# Mutating a minibinder against a Hyphomicrobiales DUF4376 domain-containing protein

The target, a DUF4376 domain-containing protein from Hyphomicrobiales: MADRQTLLAWAASTRQAKQVSGFTFNGMRIETDPESRGVLTGAYVLAKDNPSFSIPNWKVDDGHYVTLNRETILAVGDAVTAFVQACFDKNREVDDRIASGEITTREQIIAAFEEI

The starting minibinder: SSLFYELFKEIGVDEEIIEKAFALFPELEDEVGEAVYEDFPELIERLLQKAKTEGYREAAREFKEVARQVEDPEKRRRLRGLSGVLLAIAQIS

Computed backbone of the complex, before any changes:
Amino acid sequence: MADRQTLLAWAASTRQAKQVSGFTFNGMRIETDPESRGVLTGAYVLAKDNPSFSIPNWKVDDGHYVTLNRETILAVGDAVTAFVQACFDKNREVDDRIASGEITTREQIIAAFEEI
Amino acid sequence: SSLFYELFKEIGVDEEIIEKAFALFPELEDEVGEAVYEDFPELIERLLQKAKTEGYREAAREFKEVARQVEDPEKRRRLRGLSGVLLAIAQIS
């Protein structure tokens, strides 16, 4: 049986992996590694500050480009913030359930983070 | 204000830009930033000085590269978070 400290370490490592795994938002794959988030932060701030801001020629795939309008940029940024916060909220929930004895296995920890 | 807010201000980043650059990094709040600095004080100061003298994109690249050598996944991710913030500063500036 894994002790509490081992379970807590598994929860932290699972949250870390989930946090940078990316996610799908409105059919778009959004990368959440820190560097991708840095670039997105710049776009988000510029979109907030400029009512007509858009990004032409956003590369979706080889040979495929779209214009990201202001509304979409802001929605993606808000979704990224919510995703990162959800990862930490889940980590707290899992830690509490480990302390109560409800979660006792790595498989239960993984399943909890799949709910995000 | 966070430790990194003061450090970025000290190397000359506009306060308004600093406040905005953390917008999509809720996990880099004050408490976490201090822990990262305590783990790597000389490294972080060197890289921030590089941002001042060579530019934010170049410093961000080096933060990412140096972070790959850090074995602890949480410490590595926090250092890469600072790389992300430097890229945000470069984009806003």

Every structure and binding effect here was computed by a structure prediction model, so each is a plausible guess rather than a measurement.

## R80I and Q91R

The first variant changed two residues in the binder's helix 7. R80 lay against target P34 and formed a salt bridge with E35, while Q91 rested on target G42.

The calculation strongly disfavored the pair and could not place the binder reliably. Isoleucine cannot keep the salt bridge, and arginine may have crowded G42, but either mutation could have been responsible.

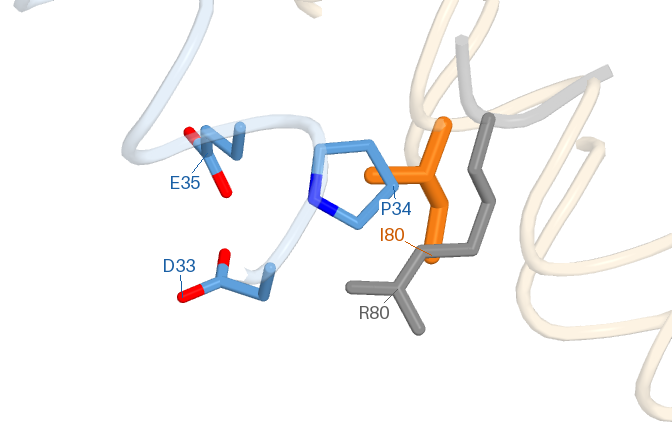
R80I near target D33, P34 and E35, with the old side chain in gray, the new one in orange and target residues in blue. These views use one predicted model apiece and draw its polar contacts as dashes; the text follows the consensus of the predictions, so the two can differ.

## R77N and I92Y

In the same helix, binder R77 touched target Q16, and I92 touched target V45.

This variant badly underperformed the starting design in silico. Both new side chains kept those partners, although binder E74 lost its hydrogen bond to Q16. Tyrosine may fit against V45 less well than isoleucine, but the contacts hardly explain so large a drop.

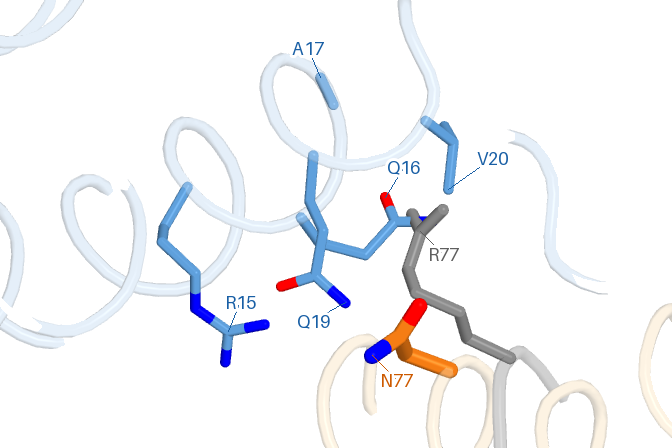
R77N beside target R15, Q16, A17, Q19 and V20.

## K20D and P26L

Binder K20, in helix 2, lay along target V45 and made a salt bridge with D49. P26, in the following loop, only grazed target T81 and V84.

Together the mutations were predicted to weaken binding severely, and no dependable complex emerged. Aspartate would put a negative charge near D49, a plausible penalty, though losing proline could also have loosened the loop.

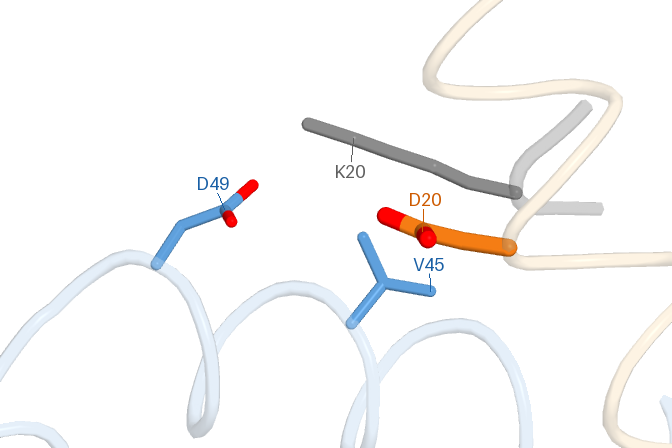
K20D, laid onto the earlier design's pose, with target V45 and D49.

## F25D

The ring of F25, in the same binder loop, sat against target R37 and G38.

Aspartate here made a far poorer predicted binder, with an uncertain placement. An acid beside an arginine might look attractive, but this spot probably needs a broad nonpolar surface to cover the arginine's stalk and the backbone exposed at glycine.

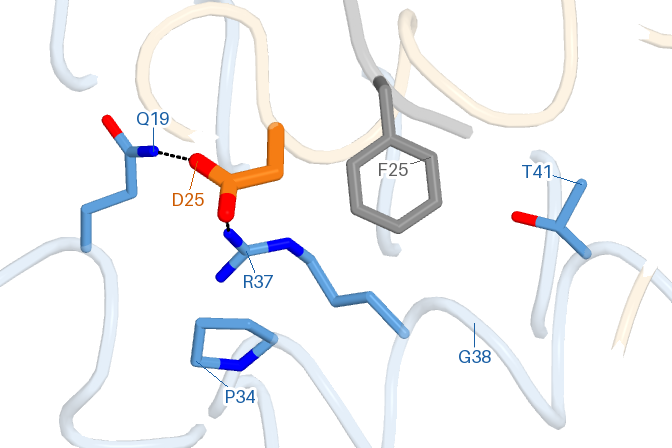
F25D among target Q19, P34, R37, G38 and T41.

## A23V

Binder A23, another loop residue, touched target Y44.

Despite its modest size, the mutation was heavily disfavored by the calculation, which found no trustworthy arrangement of the chains. Valine branches close to the backbone and may have lacked room or distorted the loop.

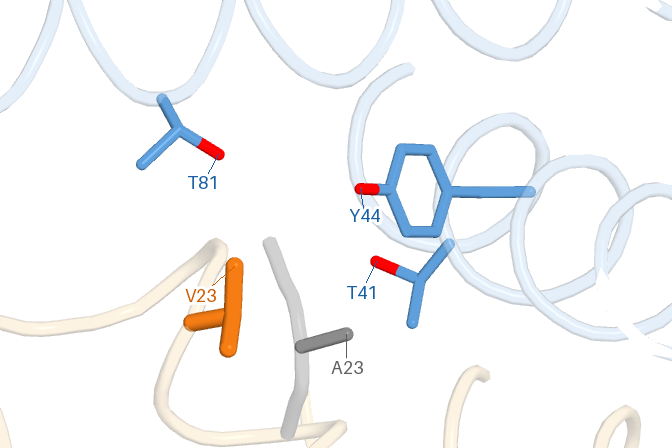
A23V near target T41, Y44 and T81.

## L24P and F25L

Binder L24 nestled among target L40, T41, Y44 and G77, and its backbone hydrogen-bonded to R37. Its neighbor F25 covered R37 and G38.

The variant fell far below the incumbent, still the starting design, in silico, and its position on the target was unresolved. Proline restricts the backbone and lacks leucine's reach, while F25L removes an aromatic face. Either could have undermined the loop.

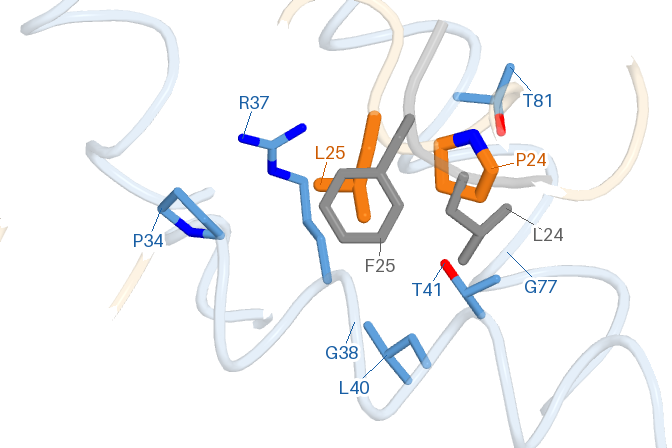
L24P and F25L with target P34, R37, G38, L40, T41, G77 and T81.

## K20E and L24P

Here the proline at binder position 24 came with a charge reversal at K20, the partner of target V45 and D49.

Predicted binding was again much weaker, with no credible docking. Both proline variants had fared badly, but glutamate could also have repelled D49, so the proline's share remained unknown.

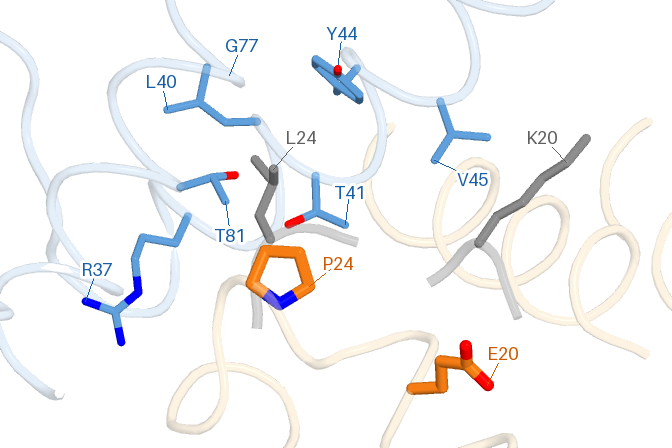
L24P and K20E with target R37, L40, T41, Y44, V45, G77 and T81.

## A23V and G84W

This variant combined valine at binder A23, next to target Y44, with tryptophan at G84, a helix 7 position that skimmed target P34, E35 and G38.

It was a much poorer predicted binder and lacked a convincing pose. Tryptophan could easily have overfilled the gap between helices, but A23V had already caused a large drop alone, so little could be learned about G84W.

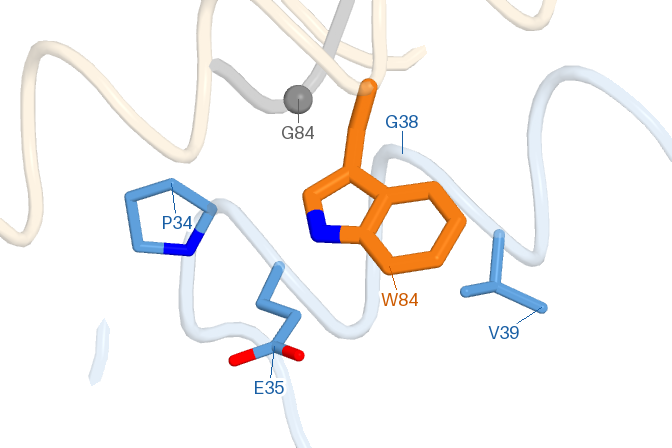
G84W facing target P34, E35, G38 and V39.

## A21K and R80N

Binder A21, in helix 2, made only glancing contact with target T41. R80 touched target P34 and paired with E35.

The calculation disfavored this combination by a wide margin and left the binding mode in doubt. Asparagine, like isoleucine earlier, removed the charge facing E35. That suggests the salt bridge matters, although R80 was never changed alone and the long lysine may have interfered too.

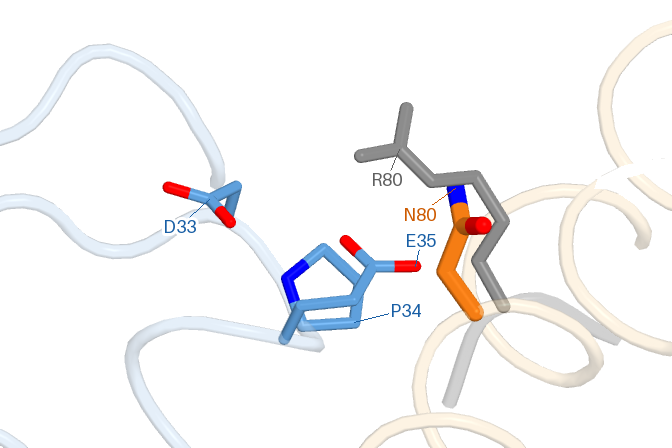
R80N, laid onto the earlier design's pose, near target D33, P34 and E35.

## R77T

Binder R77, which leaned on target Q16, was next replaced on its own with threonine.

The variant outperformed the starting design in silico and became the incumbent. T77 hydrogen-bonded to target R15, and removing a positive charge near that arginine may also have helped. There were apparent costs: binder R78 came close to the like-charged R15, and E74 lost its hydrogen bond to Q16.

That bond had also vanished with R77N and I92Y, so its loss alone probably did not explain their result. Asparagine had removed the charge as well, which leaves threonine's particular fit, or the absence of I92Y, as possible differences.

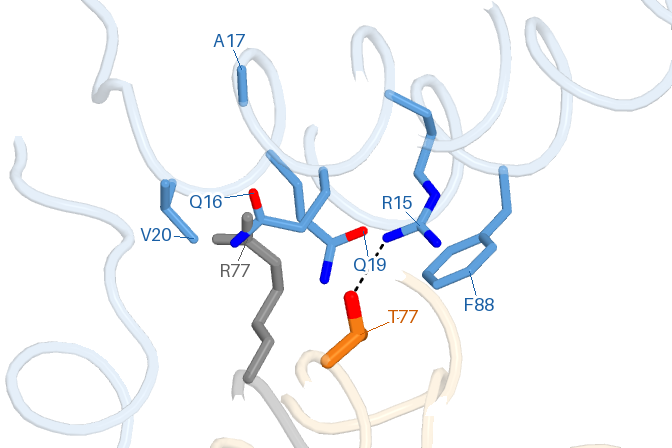
R77T with target R15, Q16, A17, Q19, V20 and F88.

## Q91A

On the R77T background, binder Q91, which rested on target G42, was trimmed to alanine.

Predicted binding was essentially unchanged, and the incumbent stayed. A91 only brushed G42, suggesting that the glutamine's contact contributed little.

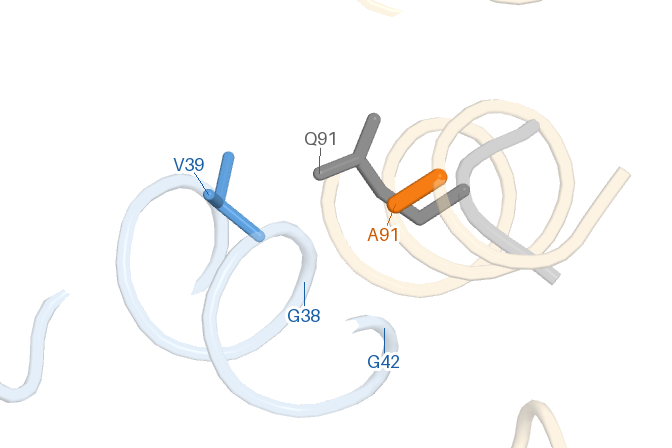
Q91A opposite target G38, V39 and G42.

## K64R

Binder K64, in helix 6, touched target E35 without forming a salt bridge.

Arginine was predicted to weaken binding and was not kept. Yet R64 retained the contact and added a salt bridge to E35, so the contacts do not explain the outcome. Perhaps E35, already paired with binder R80, had little to gain from another partner.

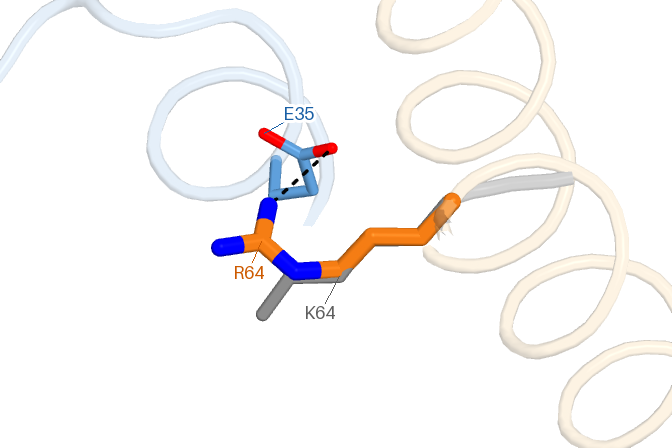
K64R and target E35, with the old binder laid onto the new pose.

## F25W and E27V

In the incumbent's loop, F25 touched target P34, R37 and G38. Binder E27 formed a salt bridge with R37 and lay against target F88.

The calculation favored this variant, making it the new incumbent, with R77T carried along. W25 covered R37 and G38, though no longer P34, and V27 kept the F88 contact. Binder E31 took over the salt bridge to R37 and hydrogen-bonded to target Q19. Binder E74 lost its salt bridge to R15 but gained a hydrogen bond to the backbone of target S13.

Tryptophan preserves the aromatic face that aspartate lacked, and valine is a natural neighbor for F88. Both are plausible contributors, but neither was tested alone.

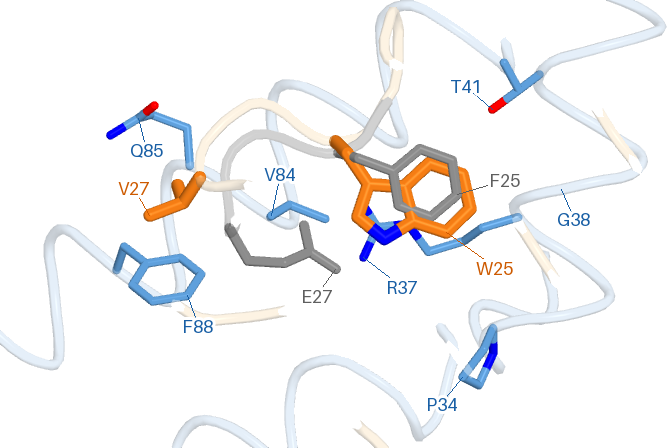
F25W and E27V with target P34, R37, G38, T41, V84, Q85 and F88.

## A88M

Binder A88, in helix 7, sat against target G38 and T41.

Methionine produced a far poorer predicted binder that the model could not dock with any certainty. Glycine lets a neighboring helix approach closely, and the longer side chain probably had nowhere to go.

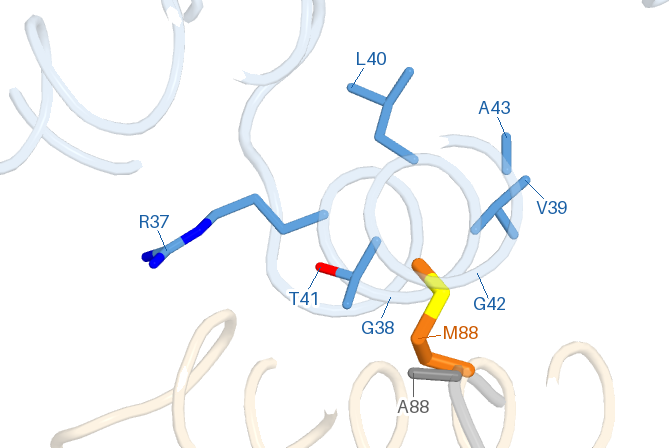
A88M, laid onto the earlier design's pose, with target R37, G38, V39, L40, T41, G42 and A43.

## K20E and L24A

Binder K20 still paired with target D49 and touched V45. L24 contacted target L40, T41 and G77, with its backbone bonded to R37.

These mutations were predicted to weaken binding sharply, leaving no well-defined complex. Alanine could in principle keep the backbone bond, but would give up most of leucine's nonpolar contact. With the charge reversal also present, the causes could not be separated.

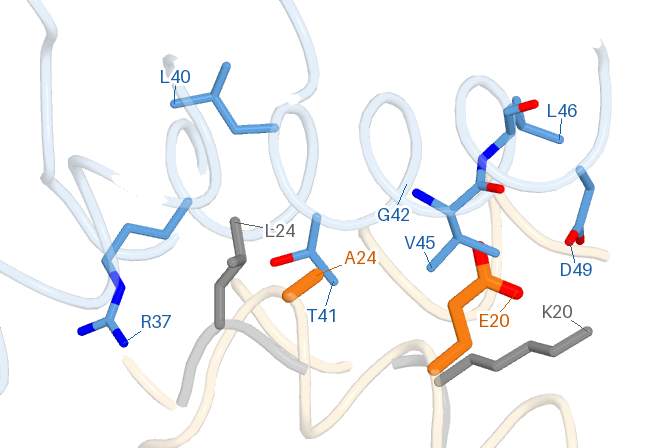
L24A and K20E, laid onto the earlier design's pose, with target R37, L40, T41, G42, V45, L46 and D49.

## A21S and A88G

Two binder alanines changed together: A21, just within reach of target T41, and A88, against G38 and T41.

The variant greatly underperformed in silico, and its pose was unreliable. Glycine removes the contacting methyl group and tends to destabilize helices. Alongside A88M, this hints that alanine is the best-fitting size at 88, although A21S may have contributed.

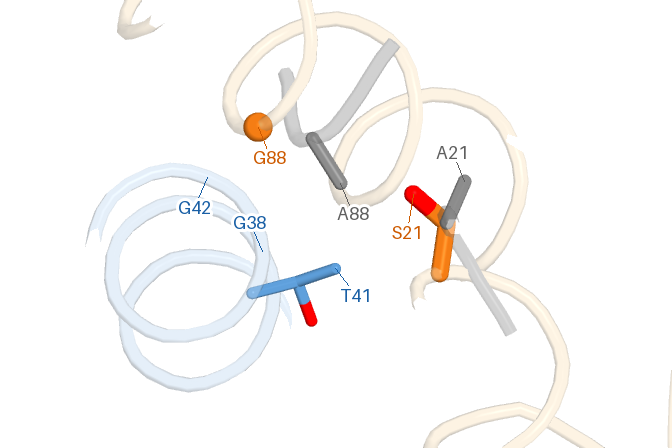
A88G and A21S near target G38, T41 and G42.

## K20Y and L87S

This variant replaced binder K20, the partner of target V45 and D49, and binder L87, which lay against target E35.

It was strongly disfavored by the calculation, with no persuasive placement on the target. Tyrosine gives up the salt bridge, while serine offers less contact surface and supports a helix less well than leucine. Either loss might have sufficed.

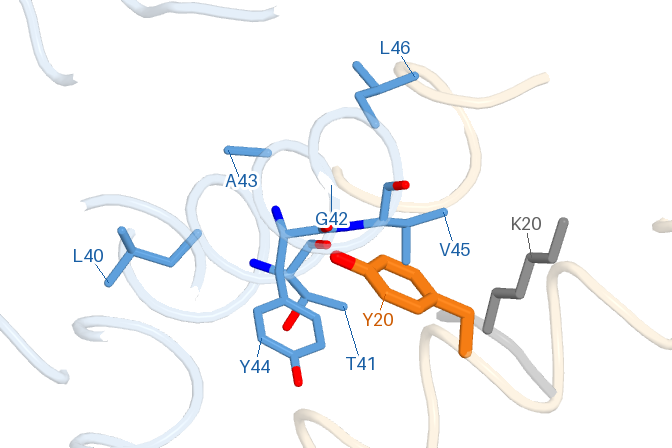
K20Y, laid onto the earlier design's pose, with target L40, T41, G42, A43, Y44, V45 and L46.

## What the predictions favor

The best design carried F25W, E27V and R77T. It was a far better predicted binder than the start, with a confidently modelled interface.

Its sequence: SSLFYELFKEIGVDEEIIEKAFALWPVLEDEVGEAVYEDFPELIERLLQKAKTEGYREAAREFKEVARQVEDPEKRTRLRGLSGVLLAIAQIS

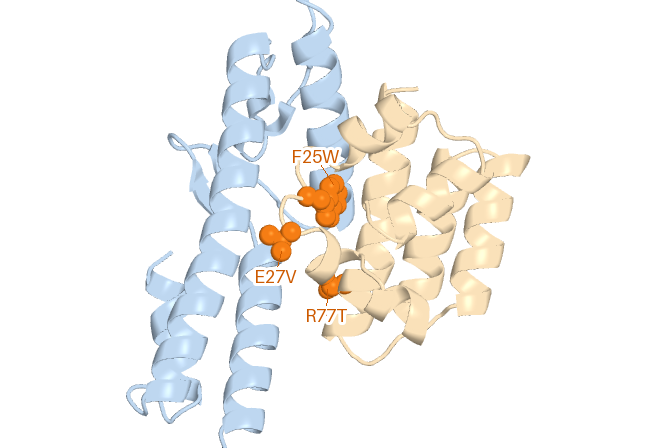
The final complex, with the target in pale blue, the binder in pale orange and side chains that differ from the start as orange spheres.

The predictions favor a binder that fits closely around the target stretch from P34 to V45. On one side, the binder loop supplies leucine at 24 against L40, T41 and G77, with a backbone bond to R37, and an aromatic residue at 25 over R37 and G38. Valine at 27 meets target F88, while binder E31 engages R37 and Q19. On the other side, helix 7 supplies alanine at 88 against G38 and T41, leucine at 87 against E35 and isoleucine at 92 against V45. Near target R15 and Q16, threonine is preferred to arginine at 77, while position 91 tolerates alanine.

The calculations also support keeping binder K20 opposite D49 and R80 opposite E35, although these residues, like L24, L87 and I92, were only changed in combinations. The clearest things to avoid are valine at 23, aspartate at 25 and methionine at 88, each predicted to be very damaging alone. Arginine at 64 was disfavored less severely, a reminder that an extra salt bridge need not improve predicted binding.